The target is the chromo domain-containing protein from Astrocoeniina.

Target sequence: MSDLVGFEVPKMDWTPGPDLLTRFKRFRQKCELLLDGPLKARDGTQKCKYVLLWSGDYGIDLFNTWSLTEDQQKDLKEYWKRFEDHVKPQANHILNRYYLRGLKQNNRP

Starting nanobody binder, numbered sequentially: EVQLVESGGGLVQAGDSLRLSCTASGRTSSRYAVAWFRQAPGKEREFVSVIILILGLTDYADSVRGRFSISADSAKNTVYLQMNSLKPEDTAVYYCAVIKDLRYFLSRRPRNYDHWGQGTQVTVSS

Predicted structure:
Amino acid sequence: MSDLVGFEVPKMDWTPGPDLLTRFKRFRQKCELLLDGPLKARDGTQKCKYVLLWSGDYGIDLFNTWSLTEDQQKDLKEYWKRFEDHVKPQANHILNRYYLRGLKQNNRP
Amino acid sequence: EVQLVESGGGLVQAGDSLRLSCTASGRTSSRYAVAWFRQAPGKEREFVSVIILILGLTDYADSVRGRFSISADSAKNTVYLQMNSLKPEDTAVYYCAVIKDLRYFLSRRPRNYDHWGQGTQVTVSS
Repeated sequence: MSDLVGFEVPKMDWTPGPDLLTRFKRFRQKCELLLDGPLKARDGTQKCKYVLLWSGDYGIDLFNTWSLTEDQQKDLKEYWKRFEDHVKPQANHILNRYYLRGLKQNNRP
Repeated sequence: EVQLVESGGGLVQAGDSLRLSCTASGRTSSRYAVAWFRQAPGKEREFVSVIILILGLTDYADSVRGRFSISADSAKNTVYLQMNSLKPEDTAVYYCAVIKDLRYFLSRRPRNYDHWGQGTQVTVSS
């Protein structure tokens, strides 16, 4: 079987913009087609590494900031959650950080 | 430029093990994929195994999966192919090769690999 015939290699486009989340969801969908198809028999560690490969240098650099445990490194759901949190609208992420910092500042001594 | 030298080939009996080495010099990068290919007389080069160094991601041709294992020692700039349970049909010249553009990782076509070693002969007698 040809190693490339019939399969588009997924590639994540990390360019900032209003479509970033939509591009991520499309990227994930393409990845899952390969992971549930020709790569179905690969183990969780291998599948996670395929997703990192397809995410490109930016995605690999993000992964290196996560400091995942060995068990987390085998769990593809952890990668999807962290990528999705990264691509969600910045305003929501900023608001969540300010809210958490506000709660910490208001903690009773 | 990267330069590759294979070693560790030889004559063994069926069922034996053998370890091949691919040592890189010159311009190397952990972002390269290093693959093993083999070519039996009268046949085309065929993919055997690949490792993507920065990820430690490995993959194998179905004919060797479970018998061969690829690994790397970055301190020595060396990629290994551990070949267990060797069969006469594993007889070939084994080549290591580098692909610099990881977009082509799923390609097992020799034409997509940028640099090649000179090869090492493995002969498995029955």

All structures and binding changes described here are computed predictions, not laboratory measurements.

## Mutant 1

Binder Leu57 (CDR2) packs against target Gln46, Lys49 and Tyr50, and binder Leu106 (CDR3) against target Leu4, Val9, Tyr50 and Trp54. Should p.Leu57Thr with p.Leu106Lys go into affinity maturation?

Result: No; predicted binding falls sharply, and no reliable pose emerges. Shortening one leucine and charging the other may both cost nonpolar contact, but their effects cannot be separated.

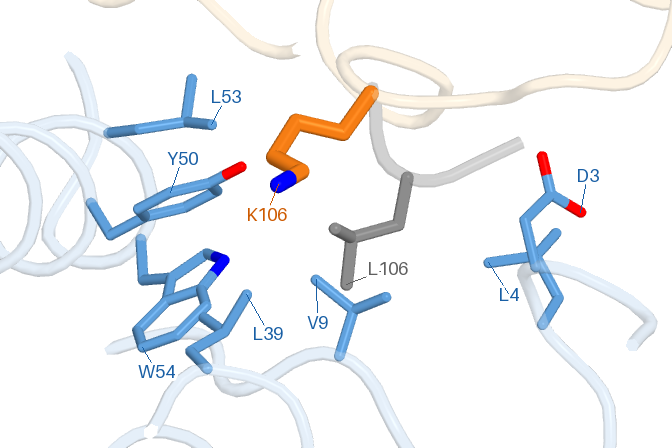
p.Leu106Lys on the earlier pose near target Leu4, Val9, Tyr50 and Trp54, with the old side chain gray, the new one orange and target residues blue. These views use one predicted model apiece and draw its polar contacts as dashes; the description keeps to bonds found in a majority of the models.

## Mutant 2

Binder Arg31 (CDR1) forms salt bridges with target Asp57 and Asp61. Does p.Arg31Tyr weaken or strengthen binding?

Result: It greatly weakens predicted binding, leaving the pose uncertain. Tyrosine has no positive charge to offer the two aspartates, which probably explains the loss.

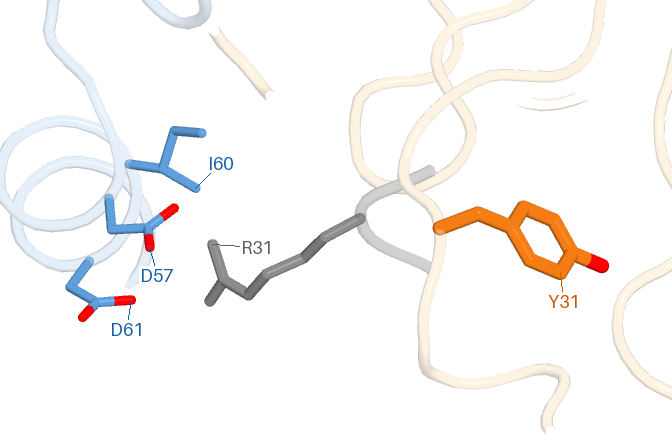
p.Arg31Tyr overlaid on the earlier pose, with target Asp57, Ile60 and Asp61.

## Mutant 3

Binder Ile52 (CDR2) rests on target Leu53, and binder Leu106 on target Leu4, Val9, Tyr50 and Trp54. Would p.Ile52Val with p.Leu106Gln be preferred over the running best?

Result: Yes, it is predicted to bind better and becomes the running best. Val52 only grazes target Leu53, Gln106 keeps contact with target Leu4, and binder Asp59 loses its hydrogen bond to target Tyr50. These thinner contacts do not explain the gain.

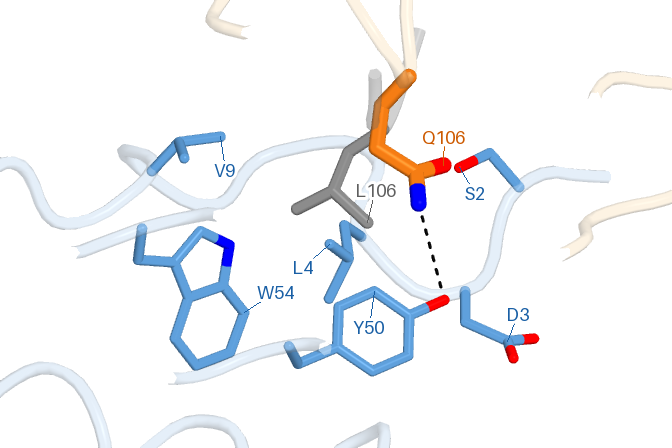
p.Leu106Gln with target Leu4, Val9, Tyr50 and Trp54.

## Mutant 4

Binder Ile54 (CDR2) packs against target Ile60, while binder Arg103 (CDR3) brushes target Lys11. Does p.Ile54Pro with p.Arg103Gly hurt binding?

Result: Yes, predicted binding suffers badly, and the binder cannot be placed reliably. Proline constrains the backbone and glycine loosens it, so either loop could be disturbed.

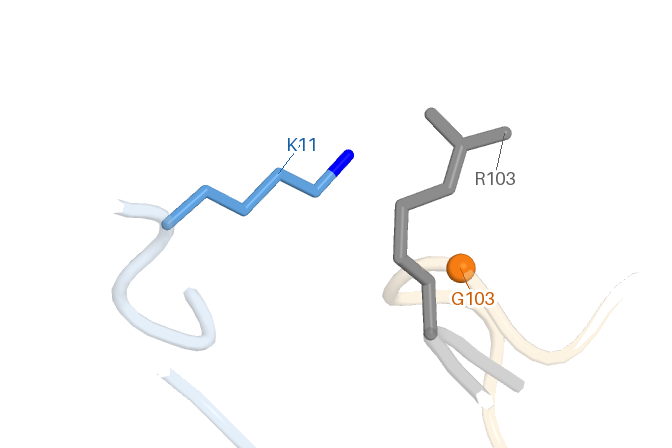
p.Arg103Gly overlaid on the earlier pose, beside target Lys11.

## Mutant 5

Binder Leu57 now lies against target Lys49, Tyr50 and Leu53. If we introduced p.Leu57Val, should we expect improvement?

Result: No, expect a steep decline, with no dependable pose. Valine is nonpolar too, so leucine's reach and shape seem to matter. The similarly short threonine may have hurt mutant 1 in the same way.

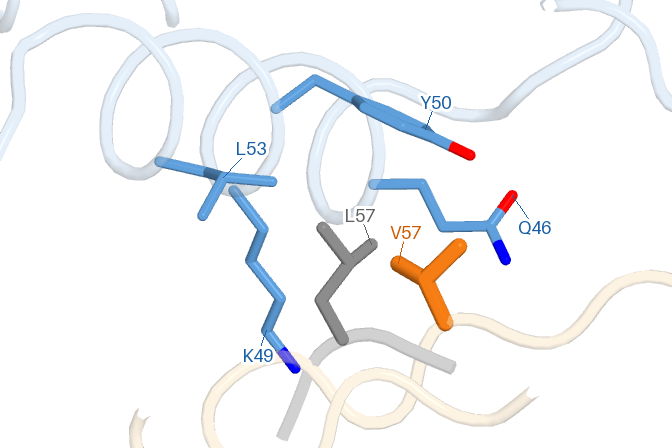
p.Leu57Val with target Gln46, Lys49, Tyr50 and Leu53.

## Mutant 6

Binder Arg108 (CDR3) touches target Met1 and Ser2. Should p.Arg108His go into affinity maturation?

Result: Optional; predicted binding is about the same, and the running best stays. His108 keeps both contacts and adds a hydrogen bond to the backbone of target Met1, suggesting that arginine is dispensable here.

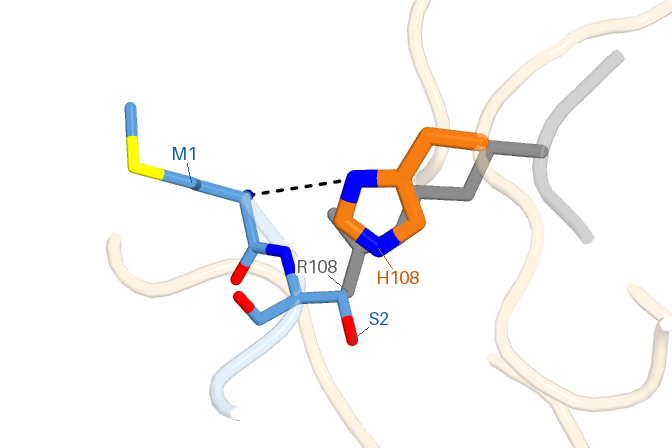
p.Arg108His beside target Met1 and Ser2.

## Mutant 7

Binder Arg31 lies against target Asp57 and pairs with both it and Asp61; binder Ile54 contacts target Ile60. Does p.Arg31Asn with p.Ile54Leu weaken or strengthen binding?

Result: It weakens modelled binding severely, and no trustworthy pose remains. Losing the salt bridges could be enough, as mutant 2 suggests, so leucine's own effect is unknown.

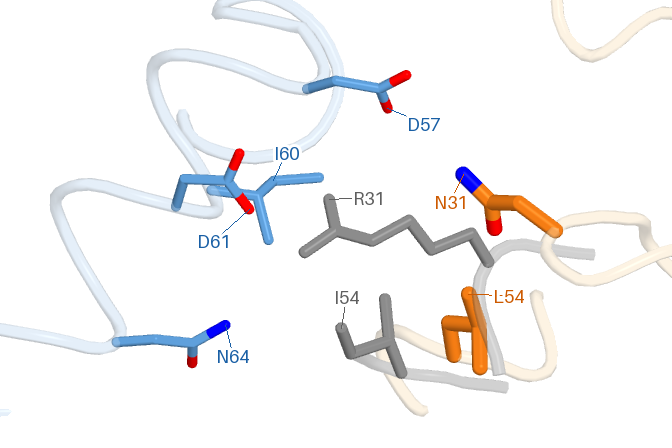
p.Arg31Asn and p.Ile54Leu with target Asp57, Ile60, Asp61 and Asn64.

## Mutant 8

Binder Leu55 (CDR2) nestles against target Leu52, Leu53 and Ile60 and makes a backbone hydrogen bond with target Lys49. Would p.Leu55Tyr be preferred over the running best?

Result: No, the running best is predicted to bind far better. The mutant has no convincing pose, possibly because a large ring with a polar tip fits this aliphatic patch poorly.

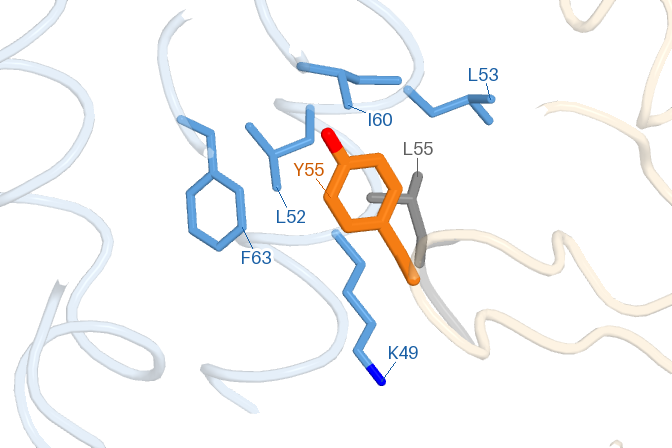
p.Leu55Tyr overlaid on the earlier pose, among target Lys49, Leu52, Leu53 and Ile60.

## Mutant 9

Binder Leu57 contacts target Lys49, Tyr50 and Leu53, and binder Arg108 contacts target Met1 and Ser2. Does p.Leu57Tyr with p.Arg108Glu hurt binding?

Result: Yes, computed binding drops heavily, and the pose is unresolved. Tyrosine may crowd a site already sensitive to shape, though the charge reversal at 108 could contribute.

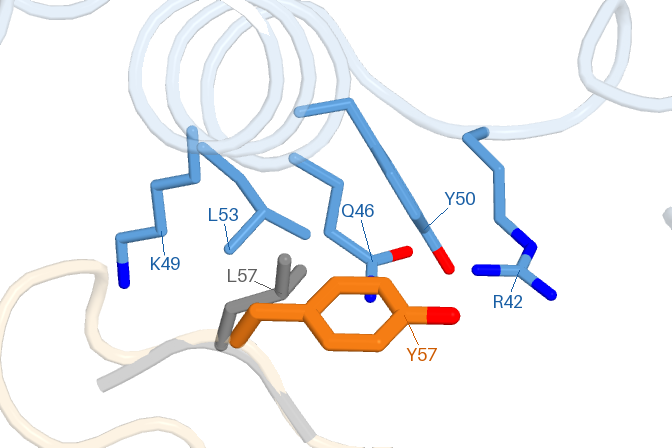
p.Leu57Tyr overlaid on the earlier pose, near target Lys49, Tyr50 and Leu53.

## Mutant 10

Binder Ile54 leans on target Ile60. If we introduced p.Ile54Asn, should we expect improvement?

Result: No, expect a large decline. Asn54 hardly reaches target Ile60, so a polar amide appears to be a poor replacement for the packing of two isoleucines.

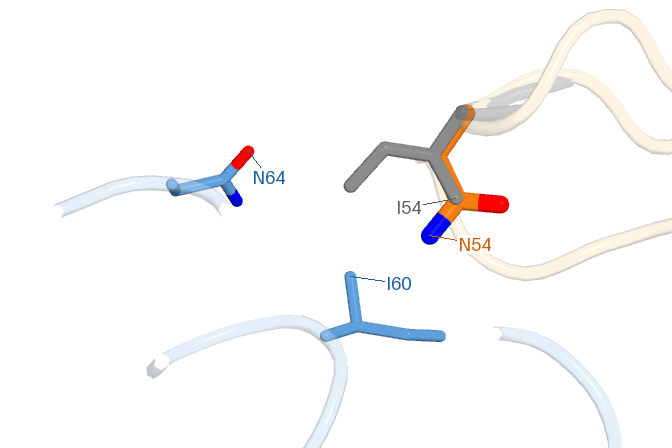
p.Ile54Asn with target Ile60 and Asn64.

## Mutant 11

Binder Leu55 and Leu57 together cover target Lys49, Tyr50, Leu52, Leu53 and Ile60. Should p.Leu55Arg with p.Leu57Phe go into affinity maturation?

Result: No; it seems to undermine predicted binding badly, giving no credible pose. Arginine brings charge to a nonpolar patch and phenylalanine adds bulk; either could be responsible.

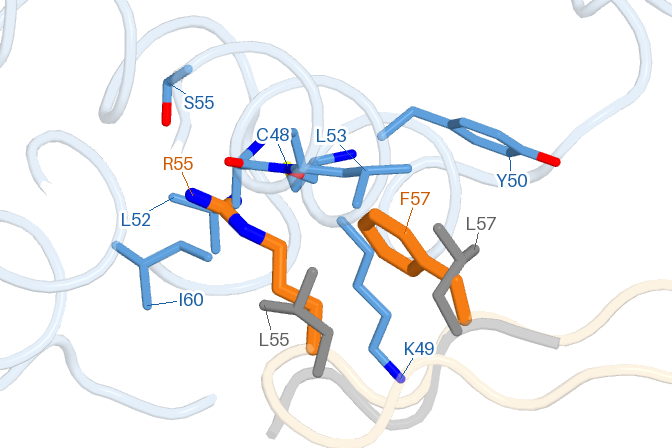
p.Leu55Arg and p.Leu57Phe overlaid on the earlier pose, with target Lys49, Tyr50, Leu52, Leu53 and Ile60.

## Mutant 12

Binder Gly56 (CDR2) skims target Lys49, and binder Leu102 (CDR3) packs against target Leu53. Does p.Gly56Trp with p.Leu102Asn weaken or strengthen binding?

Result: It weakens predicted binding greatly, with no reliable placement. Tryptophan may be too large for this spot, or asparagine too polar for target Leu53.

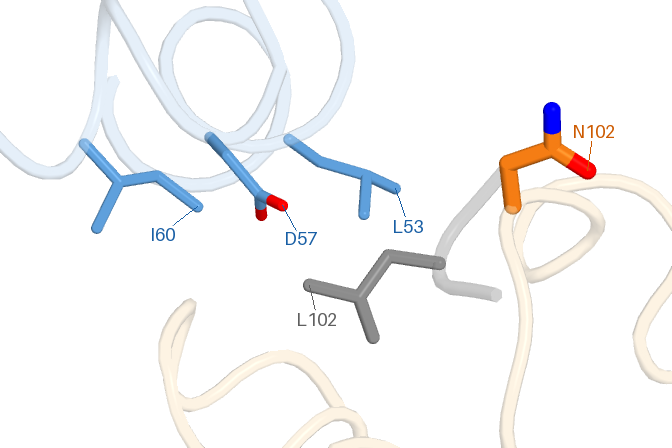
p.Leu102Asn overlaid on the earlier pose, near target Leu53, Asp57 and Ile60.

## Mutant 13

Binder Gly56 makes only glancing contact with target Lys49. Would p.Gly56Asp be preferred over the running best?

Result: Yes, it is predicted to bind better and is carried forward. Asp56 makes a backbone hydrogen bond with target Lys49, and binder Asp59 regains its bond to target Tyr50. Negative charge near the lysine may help, although no salt bridge appears.

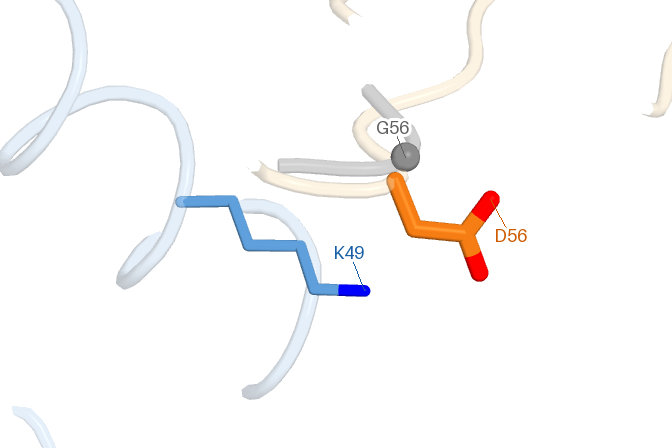
p.Gly56Asp beside target Lys49.

## Mutant 14

Binder Tyr104 (CDR3) grazes target Lys11. Binder Arg108 now touches target Met1 and forms a salt bridge with target Asp3, but sits near target Arg42, a like charge. Does p.Tyr104Arg with p.Arg108Gln hurt binding?

Result: No, it helps predicted binding, and both substitutions are kept. Arg104 has no lasting target contact, while Gln108 packs against target Ser2 and hydrogen-bonds to it. Relief of repulsion may outweigh the lost salt bridge, but neither substitution is tested alone.

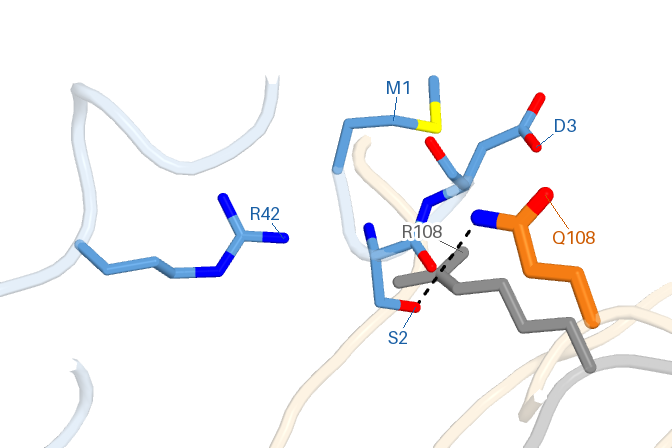
p.Arg108Gln with target Met1, Ser2, Asp3 and Arg42.

## Mutant 15

Binder Leu102 rests on target Leu53, while binder Tyr113 (CDR3) has no consistent target contact. If we introduced p.Leu102Pro with p.Tyr113Phe, should we expect improvement?

Result: Yes, improvement is expected, and this becomes the running best. Pro102 still meets target Leu53, and Phe113 makes no steady contact. Binder Val52 and Arg103 gain packing against target Leu53, and Arg103 also against target Lys11, while binder Asp59 stops packing against target Arg42. Proline may settle the loop, though Phe113 could also act indirectly.

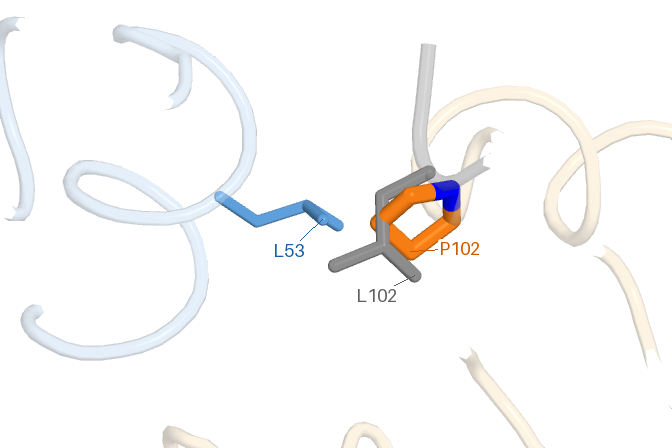
p.Leu102Pro beside target Leu53.

## Mutant 16

Binder Leu55 packs against target Leu52, Leu53 and Ile60, and both it and binder Asp56 make backbone hydrogen bonds with target Lys49. Should p.Leu55Ile with p.Asp56Gly go into affinity maturation?

Result: Optional; predicted binding is essentially unchanged, so the running best stays. Ile55 keeps the nonpolar contacts and packs against target Lys49 without the hydrogen bond, while Gly56 retains its own bond. Binder Val52 loses its packing against target Leu53, and binder Arg103 comes close to the like-charged target Lys11. Isoleucine seems an acceptable stand-in, and aspartate is apparently not essential in this combination.

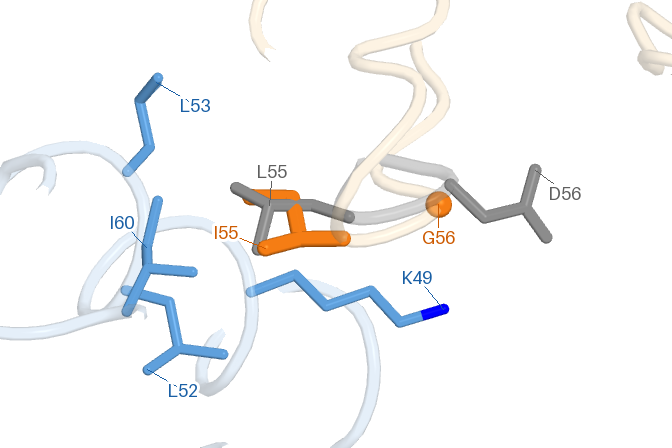
p.Leu55Ile and p.Asp56Gly with target Lys49, Leu52, Leu53 and Ile60.

## What this target wants

The best design is mutant 15, which has a confidently modelled interface and far better predicted binding than the start. It carries p.Ile52Val, p.Gly56Asp, p.Leu102Pro, p.Tyr104Arg, p.Leu106Gln, p.Arg108Gln and p.Tyr113Phe.

Final sequence: EVQLVESGGGLVQAGDSLRLSCTASGRTSSRYAVAWFRQAPGKEREFVSVIVLILDLTDYADSVRGRFSISADSAKNTVYLQMNSLKPEDTAVYYCAVIKDPRRFQSQRPRNFDHWGQGTQVTVSS

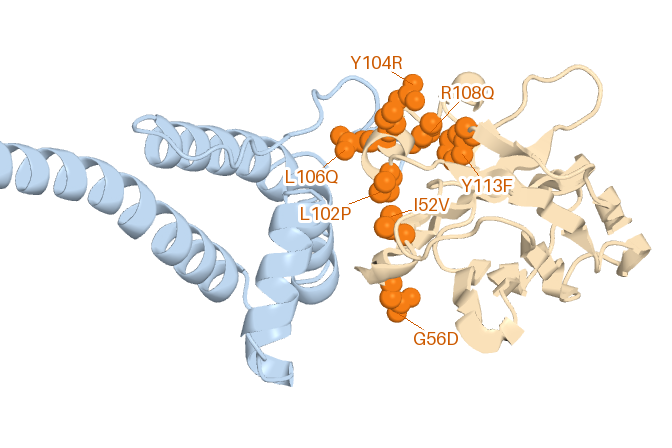
The final complex, target pale blue and binder pale orange, with substituted side chains as orange spheres.

The predictions favor keeping binder Arg31 opposite target Asp57 and Asp61, along with an aliphatic CDR2 core: Ile54 on target Ile60, leucine or possibly isoleucine at 55 on target Leu52, Leu53 and Ile60, and Leu57 on target Lys49, Tyr50 and Leu53. Beside this core, they favor binder Asp56 near target Lys49, while binder Asp59 pairs with target Arg42 and Tyr50.

CDR3 allows more change. In the best model, binder Pro102, Arg103 and Phe105 gather around target Leu53. Neutral polar side chains suit binder positions 106 and 108: Gln106 packs against target Leu4 and Val9 and hydrogen-bonds to target Trp54, while Gln108 meets target Met1 and Val5. These CDR3 substitutions arrived in pairs, so their individual value is uncertain.

The predictions argue against removing the binder's charge at 31, making 54 polar, putting tyrosine at 55 or shortening Leu57. Aromatic rings at 57, arginine at 55 and tryptophan at 56 also look risky, though each was tried only alongside another substitution.